The target was a DUF2922 domain-containing protein from Aerococcaceae.

Target sequence: MQETLNLELLFKTEEGKTKKVTIKEPKEDVSSEVAQAALAAIVGADIFFNEDGLDPYAQATGARYVRRAVQDIYQVQA

Starting antibody Fv, with heavy (HC) and light (LC) chains each numbered sequentially: VH: QVQLVQSGAEVKKPGASVKVSCKASGYYFLFFNMHWVRQAPGQGLEWMGYIIILLGAAKYNEKFRGKATMTSDTSASTAYMELSSLRSDDTAVYYCARDSPSPFSMGYWGQGTTVTVSS VL: DIVMTQSPSTLSASVGDRVTITCKASQDISNNLAWYQQKPGKAPKLLISDATSLESGVPSRFSGSGSGTEFTLTISSLQPDDFATYFCQQYDKGPSTFGQGTKLEIK

Predicted structure:
């Protein structure tokens, strides 16, 4: 059985489109407080240098772990 | 406990380059940005820029664009700053510093790396 | 760039004195200001962020005040360990900038 874990940081652009940053093989015990700090740092960094107030990470919307498991029933041998 | 350990002092000739390292421990490296600050002998502090570790993206003080290149190696929890085309007025102590809870204030500092450029 | 101007450049004082250092910004920076202490041969140490918030482990004799364009660092009763150089930093707009520093010397 193949199993992967990702950590996803979720944003919206100024135009309202969803943007996602994916961390593979993440640290597994990231707290809500640490995740919120990371989101704020990314949003703040773009605002800090953007004189027009426009940036691709305009708003943080969340952080989540995504676990995927695959169990093969049959595989064709090469 | 948060700790930033920088590479050792460097003596260089004009025209050379130097790469300073900053090894981080005690926190989740990806989630905090790394600033670089220089201090020439007997002078004040000068903010050079920072790298958004999670994105691998650097933002520079325009004064240092083309002079400094900021990168990171997340598998080694290490940030780097390379200075190119060194001149005698690049002689300074270079610090790495991590964000504090108030973004862009700097709560944790490396010990500094002295770069001396002389002919 | 936002220019940060500290006054005085050098300050002589005695243990037990109340000391005030001023930082003026060339434009409104809200409360986006930090204060640092630096001793010779050492990295700066963050004392205060967001103009007034005392950092963990910093003695309560340190305090910050102000908003907008004028900010003050106060040491209510000077101790021997406080003789150092102090810097303000703005982080309202990039590039971040520091004041030129205030050297606090023993009288």
């Amino acid at each position: 059985m193949q199993e992967t874990l990702n950590l996803e940081l979720l944003f919206k652009t100024e135009e309202g489109k969803t943007k996602k940053v994916t961390i593979k093989e993440p640290k597994e015990d990231v707290s809500s407080e640490v995740a919120q700090a990371a989101l704020a740092a990314i949003v703040g960094a773009d605002i800090f240098f953007n004189e027009d107030g426009l940036d691709p990470y305009a708003q943080a919307t969340g952080a989540r772990y995504v676990r995927r498991a695959v169990q093969d029933i049959y595989q064709v041998q090469a | 406990q948060v700790q930033l350990v920088q590479s050792g002092a460097e003596v260089k000739k004009p025209g050379a380059s130097v790469k300073v390292s900053c090894k981080a421990s005690g926190y989740y490296f990806l989630f905090f940005n790394m600033h670089w600050v220089r201090q020439a002998p007997g002078q004040g502090l000068e903010w050079m820029g920072y790298i958004i570790i999670l994105l691998g993206a650097a933002k520079y003080n325009e004064k240092f664009r083309g002079k400094a290149t900021m990168t990171s190696d997340t598998s080694a929890s290490t940030a780097y700053m390379e200075l190119s085309s060194l001149r005698s007025d690049d002689t300074a102590v270079y610090y790495c510093a991590r964000d504090s809870p108030s973004p862009f204030s700097m709560g944790y500092w490396g010990q500094g790396t002295t770069v001396t450029v002389s002919s | 760039d936002i220019v940060m101007t500290q006054s005085p450049s050098t300050l002589s004082a005695s243990v037990g004195d109340r000391v005030t250092i001023t930082c003026k910004a060339s434009q409104d920076i809200s409360n986006n200001l930090a204060w640092y202490q630096q001793k010779p041969g050492k990295a700066p140490k963050l004392l205060i962020s967001d103009a007034t918030s005392l950092e963990s482990g910093v003695p309560s004799r340190f305090s910050g005040s102000g908003s907008g364009t004028e900010f003050t660092l106060t040491i209510s009763s000077l101790q021997p360990d406080d003789f150092a150089t102090y810097f303000c930093q703005q982080y309202d707009k990039g590039p971040s900038t520091f004041g030129q520093g205030t050297k606090l010397e023993i009288k």

All structures and binding effects here were predicted from computer models, not measured.

Relative to the starting design, HC L30R made the antibody a poorer predicted binder. HC Leu30 had rested against target Ile23, whereas arginine only grazed Ile23 and Lys24. HC Tyr28 and Leu54 also lost target Val30 and Leu9, respectively. A charged side chain probably suited this nonpolar spot less well, and leucine stayed.

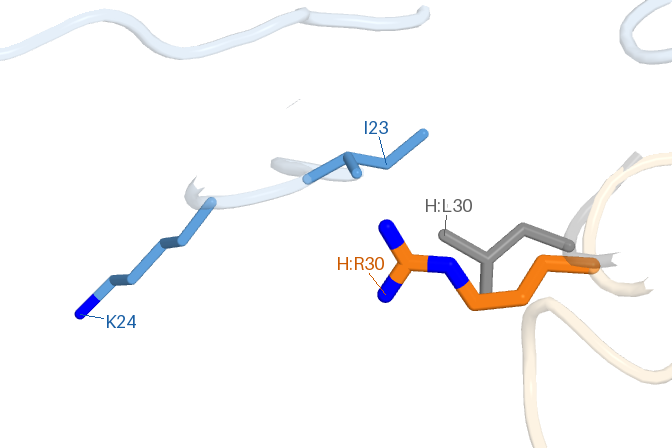
HC L30R near target Ile23 and Lys24, with the old side chain gray, the new one orange and target residues blue. The close-ups each come from a single predicted structure, whose polar contacts are dashed; the text counts only contacts that most of the models share.

Following HC F31L, the antibody was expected to bind more tightly, and this mutant became the best design so far. HC Phe31 had touched target Leu7, Leu9, Ile23, Val30, Val34 and Ala38; leucine kept only Val30 and Ala38. Elsewhere, HC Phe32 gained target Val34 and HC Pro103 gained Ala40, while HC Leu54 lost Ile42 and HC Tyr50 lost its hydrogen bond to the Ala45 backbone. The smaller side chain may have let the loops settle against the target's helix.

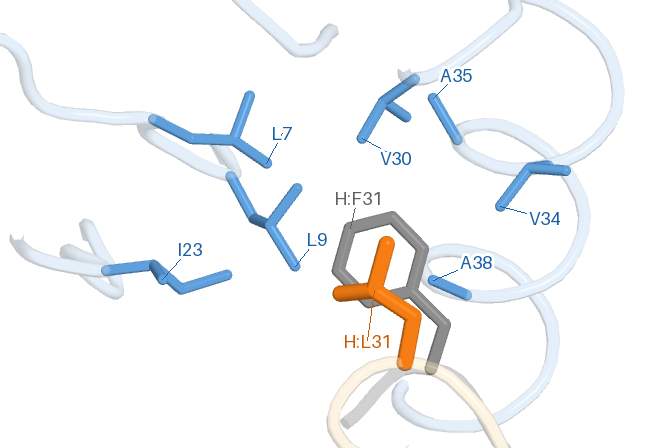
HC F31L among target Leu7, Leu9, Ile23, Val30, Val34 and Ala38.

The HC Y28W mutant lost predicted affinity and was dropped. HC Tyr28 had lain against target Lys27 and Val30 and hydrogen-bonded to the Lys27 backbone. Tryptophan also reached Leu7, Ile23 and Pro26 but lacked that bond, and HC Leu55 lost target Val21. The broader contact apparently did not repay these losses.

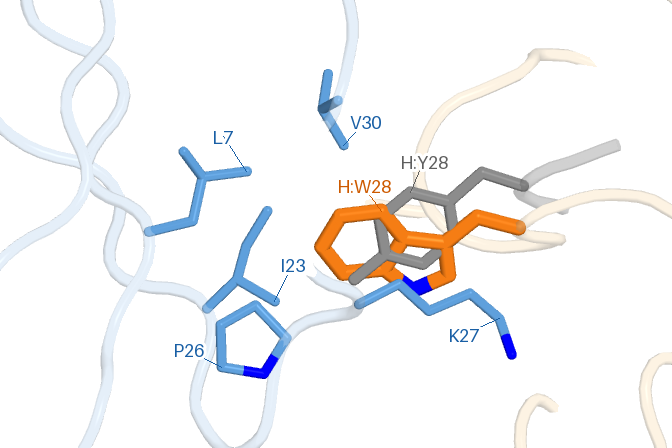
HC Y28W with target Leu7, Ile23, Pro26, Lys27 and Val30.

For HC L55Y + LC D92L, the prediction was far looser binding than the best design so far. HC Tyr55 kept leucine's contacts with target Val21 and Tyr57 and added a hydrogen bond to Tyr57. LC residue 92 only brushed target Phe48, before and after. These contacts did not explain the loss, and neither substitution was kept.

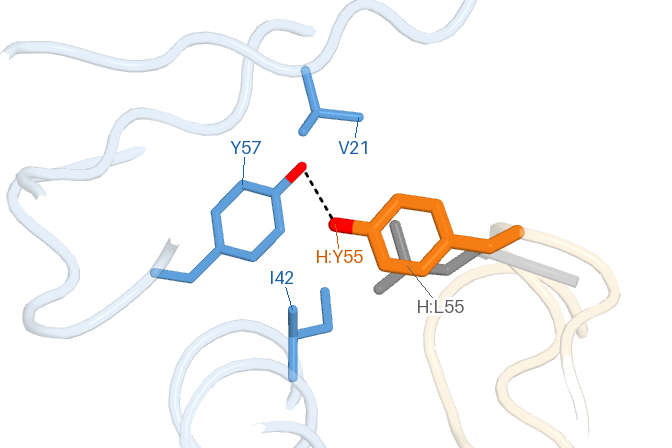
HC L55Y beside target Val21, Ile42 and Tyr57.

Relative to the best design so far, HC N33I + LC G94W + LC S96F made a better predicted binder, and all three were carried forward. HC residue 33 still only grazed target Ala41. LC Gly94's backbone hydrogen bond to target Phe48 disappeared, as did LC Ser96's faint contact there, and neither new aromatic residue touched the target steadily.

The antibody also shifted: HC Ile52 and Leu55 gained target Phe48, and Leu55 gained Ile42, while HC Trp47 left Phe48 and Phe49 and HC Tyr50 left Phe49. The benefit may have come from this new seating, though the mutant could not single out one substitution.

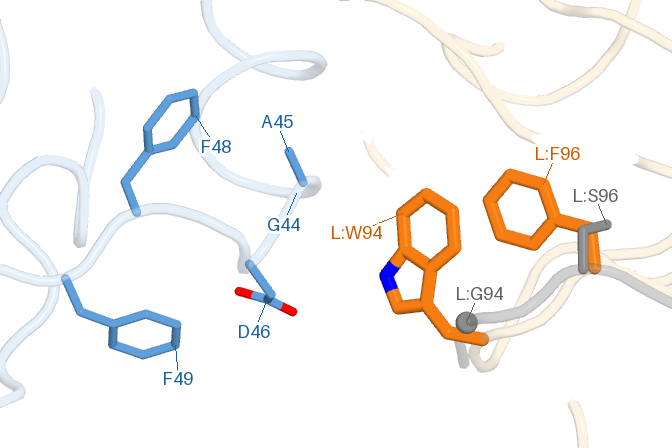
LC G94W + LC S96F near target Gly44, Ala45, Asp46, Phe48 and Phe49.

With HC I52W + HC L55Y + HC P103Q, the antibody was expected to bind far less tightly, and the set was discarded. HC Ile52 and Leu55 had shared target Ile42 and Phe48, while HC Pro103 had sat on Ala40 and Ala41. The mutant could not be placed reliably, so crowding by the larger rings was only a possible explanation.

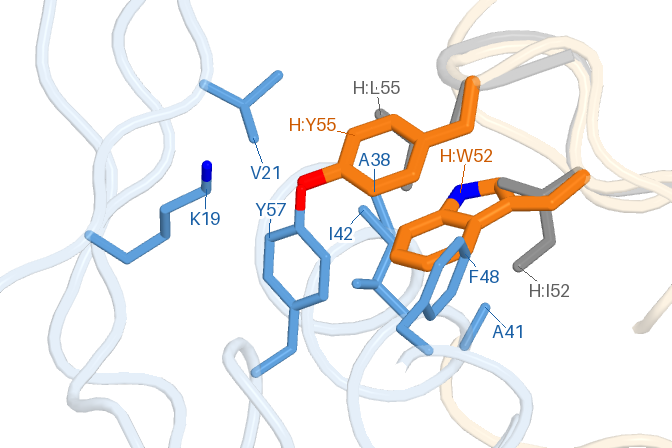
HC I52W + HC L55Y, laid onto the earlier design's pose, near target Val21, Ile42, Phe48 and Tyr57.

The LC F96S mutant, a return to serine, lost predicted affinity. Neither side chain made lasting contact with the target, so direct contacts gave no explanation. This reversal did isolate a contribution from LC Phe96, which was retained. Position 96 commonly lies where the two antibody chains meet, and the ring may have braced the binding loops.

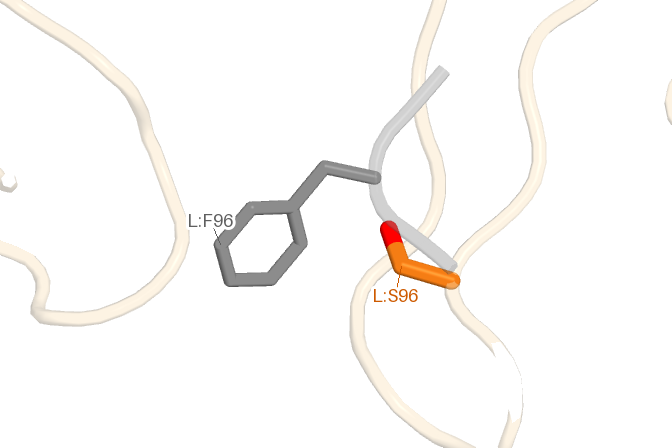
LC F96S, with no target residue close enough to be drawn.

HC Y28D came out far looser in the predictions than the best design so far. Aspartate still touched target Lys27 but gave up the backbone hydrogen bond and the Val30 contact. HC Leu30 also lost target Ile23, although HC Leu31 gained Leu7. Taken with the tryptophan result, this suggested that the site favored tyrosine's pairing of a ring with a hydrogen bond. Tyrosine stayed.

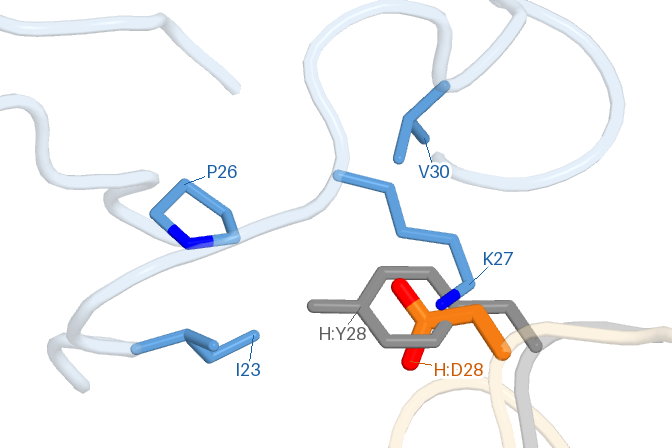
HC Y28D with target Ile23, Pro26, Lys27 and Val30.

Compared with the best design so far, HC Y50W + HC A57Y + HC P103M gave a poorer predicted binder and was set aside. HC Trp50 kept target Ala45 and added Phe48, but HC Tyr57 lost alanine's contact with Phe48, and HC Met103 lost proline's with Ala40 and Ala41. The antibody shifted, bringing HC Lys59 onto target Phe49 and HC Phe104 onto Phe48, while HC Leu31, Ile52 and Leu55 left Val34, Phe48 and Ile42, respectively. The compact originals perhaps allowed a closer fit.

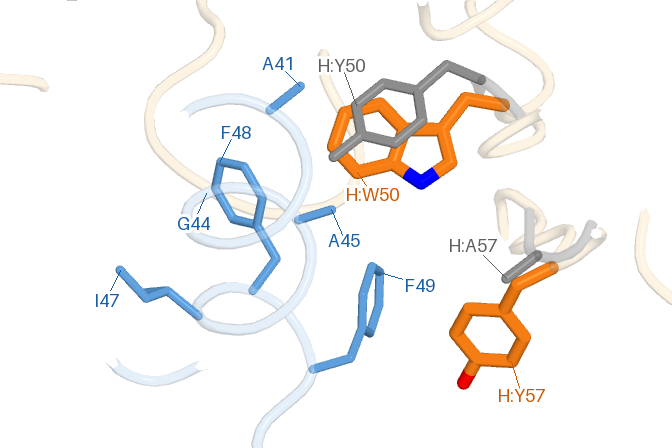
HC Y50W + HC A57Y near target Ala45, Ile47, Phe48 and Phe49.

Following HC Y28D + LC N32S + LC F96S, binding was expected to be far weaker, and none was adopted. Of the original residues, only HC Tyr28 had steadily touched the target, at Lys27 and Val30, and the mutant yielded no trustworthy bound structure. Two of these substitutions had already been unfavorable alone, so the effect of LC N32S remained unknown.

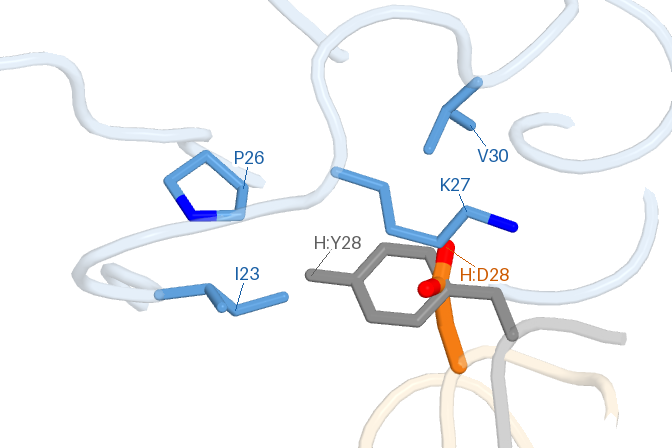
HC Y28D near target Ile23, Pro26, Lys27 and Val30.

The HC L30F + HC L54I + HC L55I mutant lost a great deal of predicted affinity, so the leucines stayed. Together they had covered target Val21 and Ile23 on a strand, with HC Leu55 extending to Ile42, Phe48 and Tyr57. The mutant's position on the target was uncertain. Since every replacement was hydrophobic, shape probably mattered: phenylalanine is bulkier, and isoleucine branches nearer the backbone.

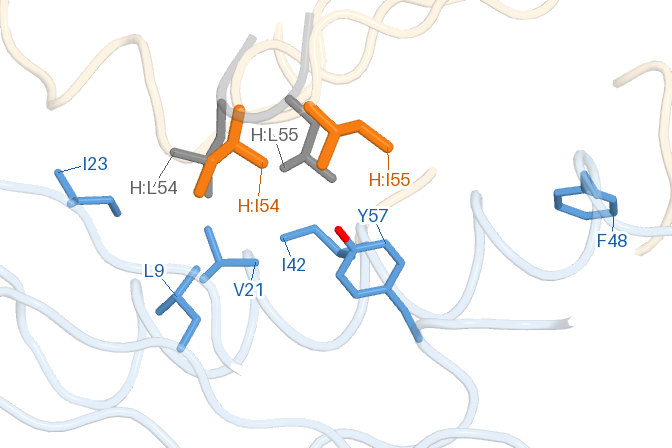
HC L54I + HC L55I with target Val21, Ile23, Ile42, Phe48 and Tyr57.

For HC L55V + HC P103L, the computed outcome was far looser binding, and the pair was dropped. HC Val55 kept target Tyr57 but lost Val21, Ile42 and Phe48. HC Leu103 touched target Ala41 and Gly44 instead of Ala40 and Ala41, and HC Lys59 lost Ile47. Valine's shorter reach was a plausible cause, though inseparable from the loss of proline.

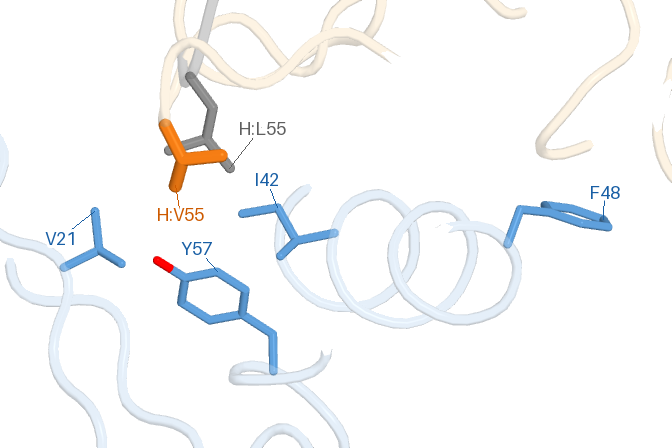
HC L55V beside target Val21, Ile42, Phe48 and Tyr57.

Relative to the best design so far, HC Y28W + HC L55V + HC A58Y made a far poorer predicted binder and was not kept. HC Trp28 again spread wider without the hydrogen bond to target Lys27, HC Val55 lost Val21 and Tyr57, and HC residue 58 still only skimmed Ile47. HC Pro101 gained target Glu33, but HC Leu31 lost Val34 and Ala38, and HC Tyr50 lost Ala45. Several losses probably added up.

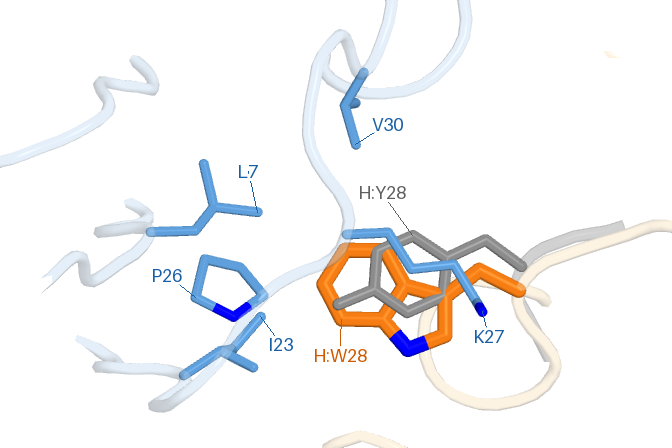
HC Y28W among target Leu7, Ile23, Pro26, Lys27 and Val30.

After HC P101L + LC W94S, the antibody was expected to bind more tightly, and this became the best design so far. HC Pro101 had lacked a steady contact, whereas leucine lay against target Glu33, Val34 and Ala37; HC Pro103 also gained Ala37. LC residue 94 had no lasting target contact in either form. Fuller coverage of the helix was a likely explanation, although neither substitution was tested alone.

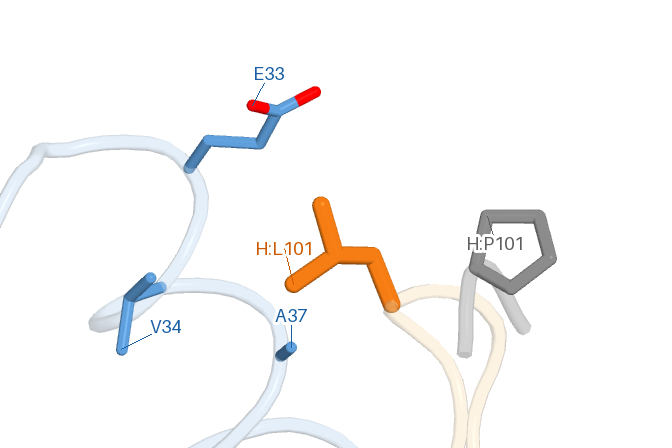
HC P101L with target Glu33, Val34 and Ala37.

The HC L54R + HC P103L mutant lost much of its predicted affinity and was discarded. HC Leu54 had covered target Val21 and Ile23, and HC Pro103 had covered Ala37, Ala40 and Ala41. No dependable bound arrangement emerged. A charge facing the nonpolar strand, the loss of proline's rigidity, or both could have been responsible.

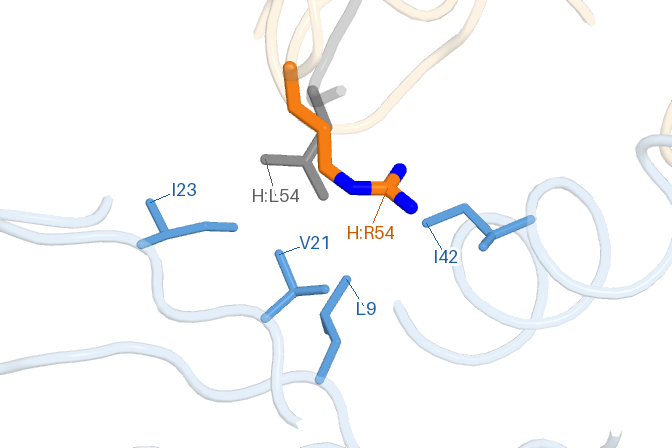
HC L54R, laid onto the earlier design's pose, near target Leu9, Val21, Ile23 and Ile42.

For HC I33V + HC I52D, the prediction was far looser binding than the best design so far, and both isoleucines stayed. HC Ile33 had by now settled against target Ala41, which valine scarcely reached. HC Asp52 still met target Phe48, but placing a carboxylate against a nonpolar ring probably carried a cost in lost hydration. The two effects were not separated.

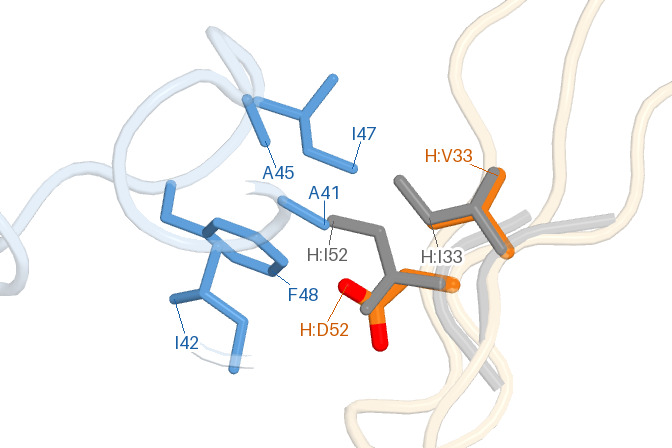
HC I52D + HC I33V near target Ala41, Ile42, Ala45, Ile47 and Phe48.

The best design overall carried HC F31L + HC N33I + HC P101L + LC G94S + LC S96F. Its interface was modelled with confidence, and it was predicted to bind far better than the start.

Final sequences: VH: QVQLVQSGAEVKKPGASVKVSCKASGYYFLLFIMHWVRQAPGQGLEWMGYIIILLGAAKYNEKFRGKATMTSDTSASTAYMELSSLRSDDTAVYYCARDSLSPFSMGYWGQGTTVTVSS VL: DIVMTQSPSTLSASVGDRVTITCKASQDISNNLAWYQQKPGKAPKLLISDATSLESGVPSRFSGSGSGTEFTLTISSLQPDDFATYFCQQYDKSPFTFGQGTKLEIK

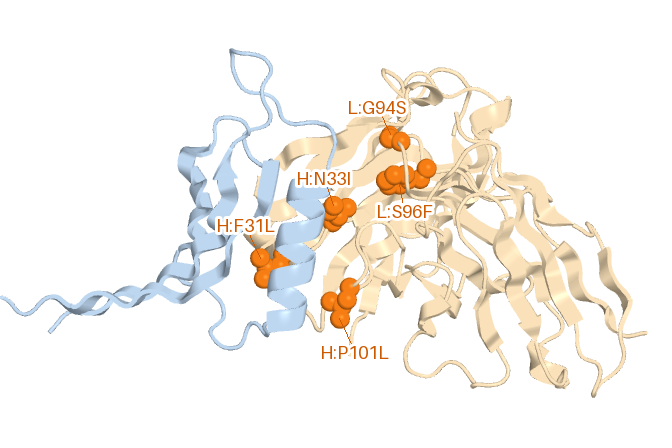
The whole final complex, with the target pale blue, the binder pale orange and side chains that differ from the start as orange spheres.

The predictions favored a largely hydrophobic interface carried by the heavy chain. On the target's strand, they favored HC Leu30 and Leu54 over Ile23, with Leu54 also on Val21. Around target Phe48, they favored HC Ile52, a small Ala57 and Leu55, which also spanned Val21, Ile42 and Tyr57. Along the helix from target Glu33 to Gly44, the preferred design placed aliphatic HC Leu31, Ile33 and Leu101, compact Pro103, and aromatic Phe32 and Phe104. Its hydrogen bonds went to the target backbone, from HC Tyr28 to Lys27 and from HC Lys59 to Asp46.

Single substitutions gave the clearest support for HC Tyr28, Leu30 and Leu31, and for LC Phe96 despite its lack of steady target contact; the other preferences rested on combined mutants or modelled contacts. The predictions argued against charges at HC 28, 30, 52 and 54, against reshaping HC Leu55 or replacing Pro103, and against choosing a larger ring merely because it touched more of the target.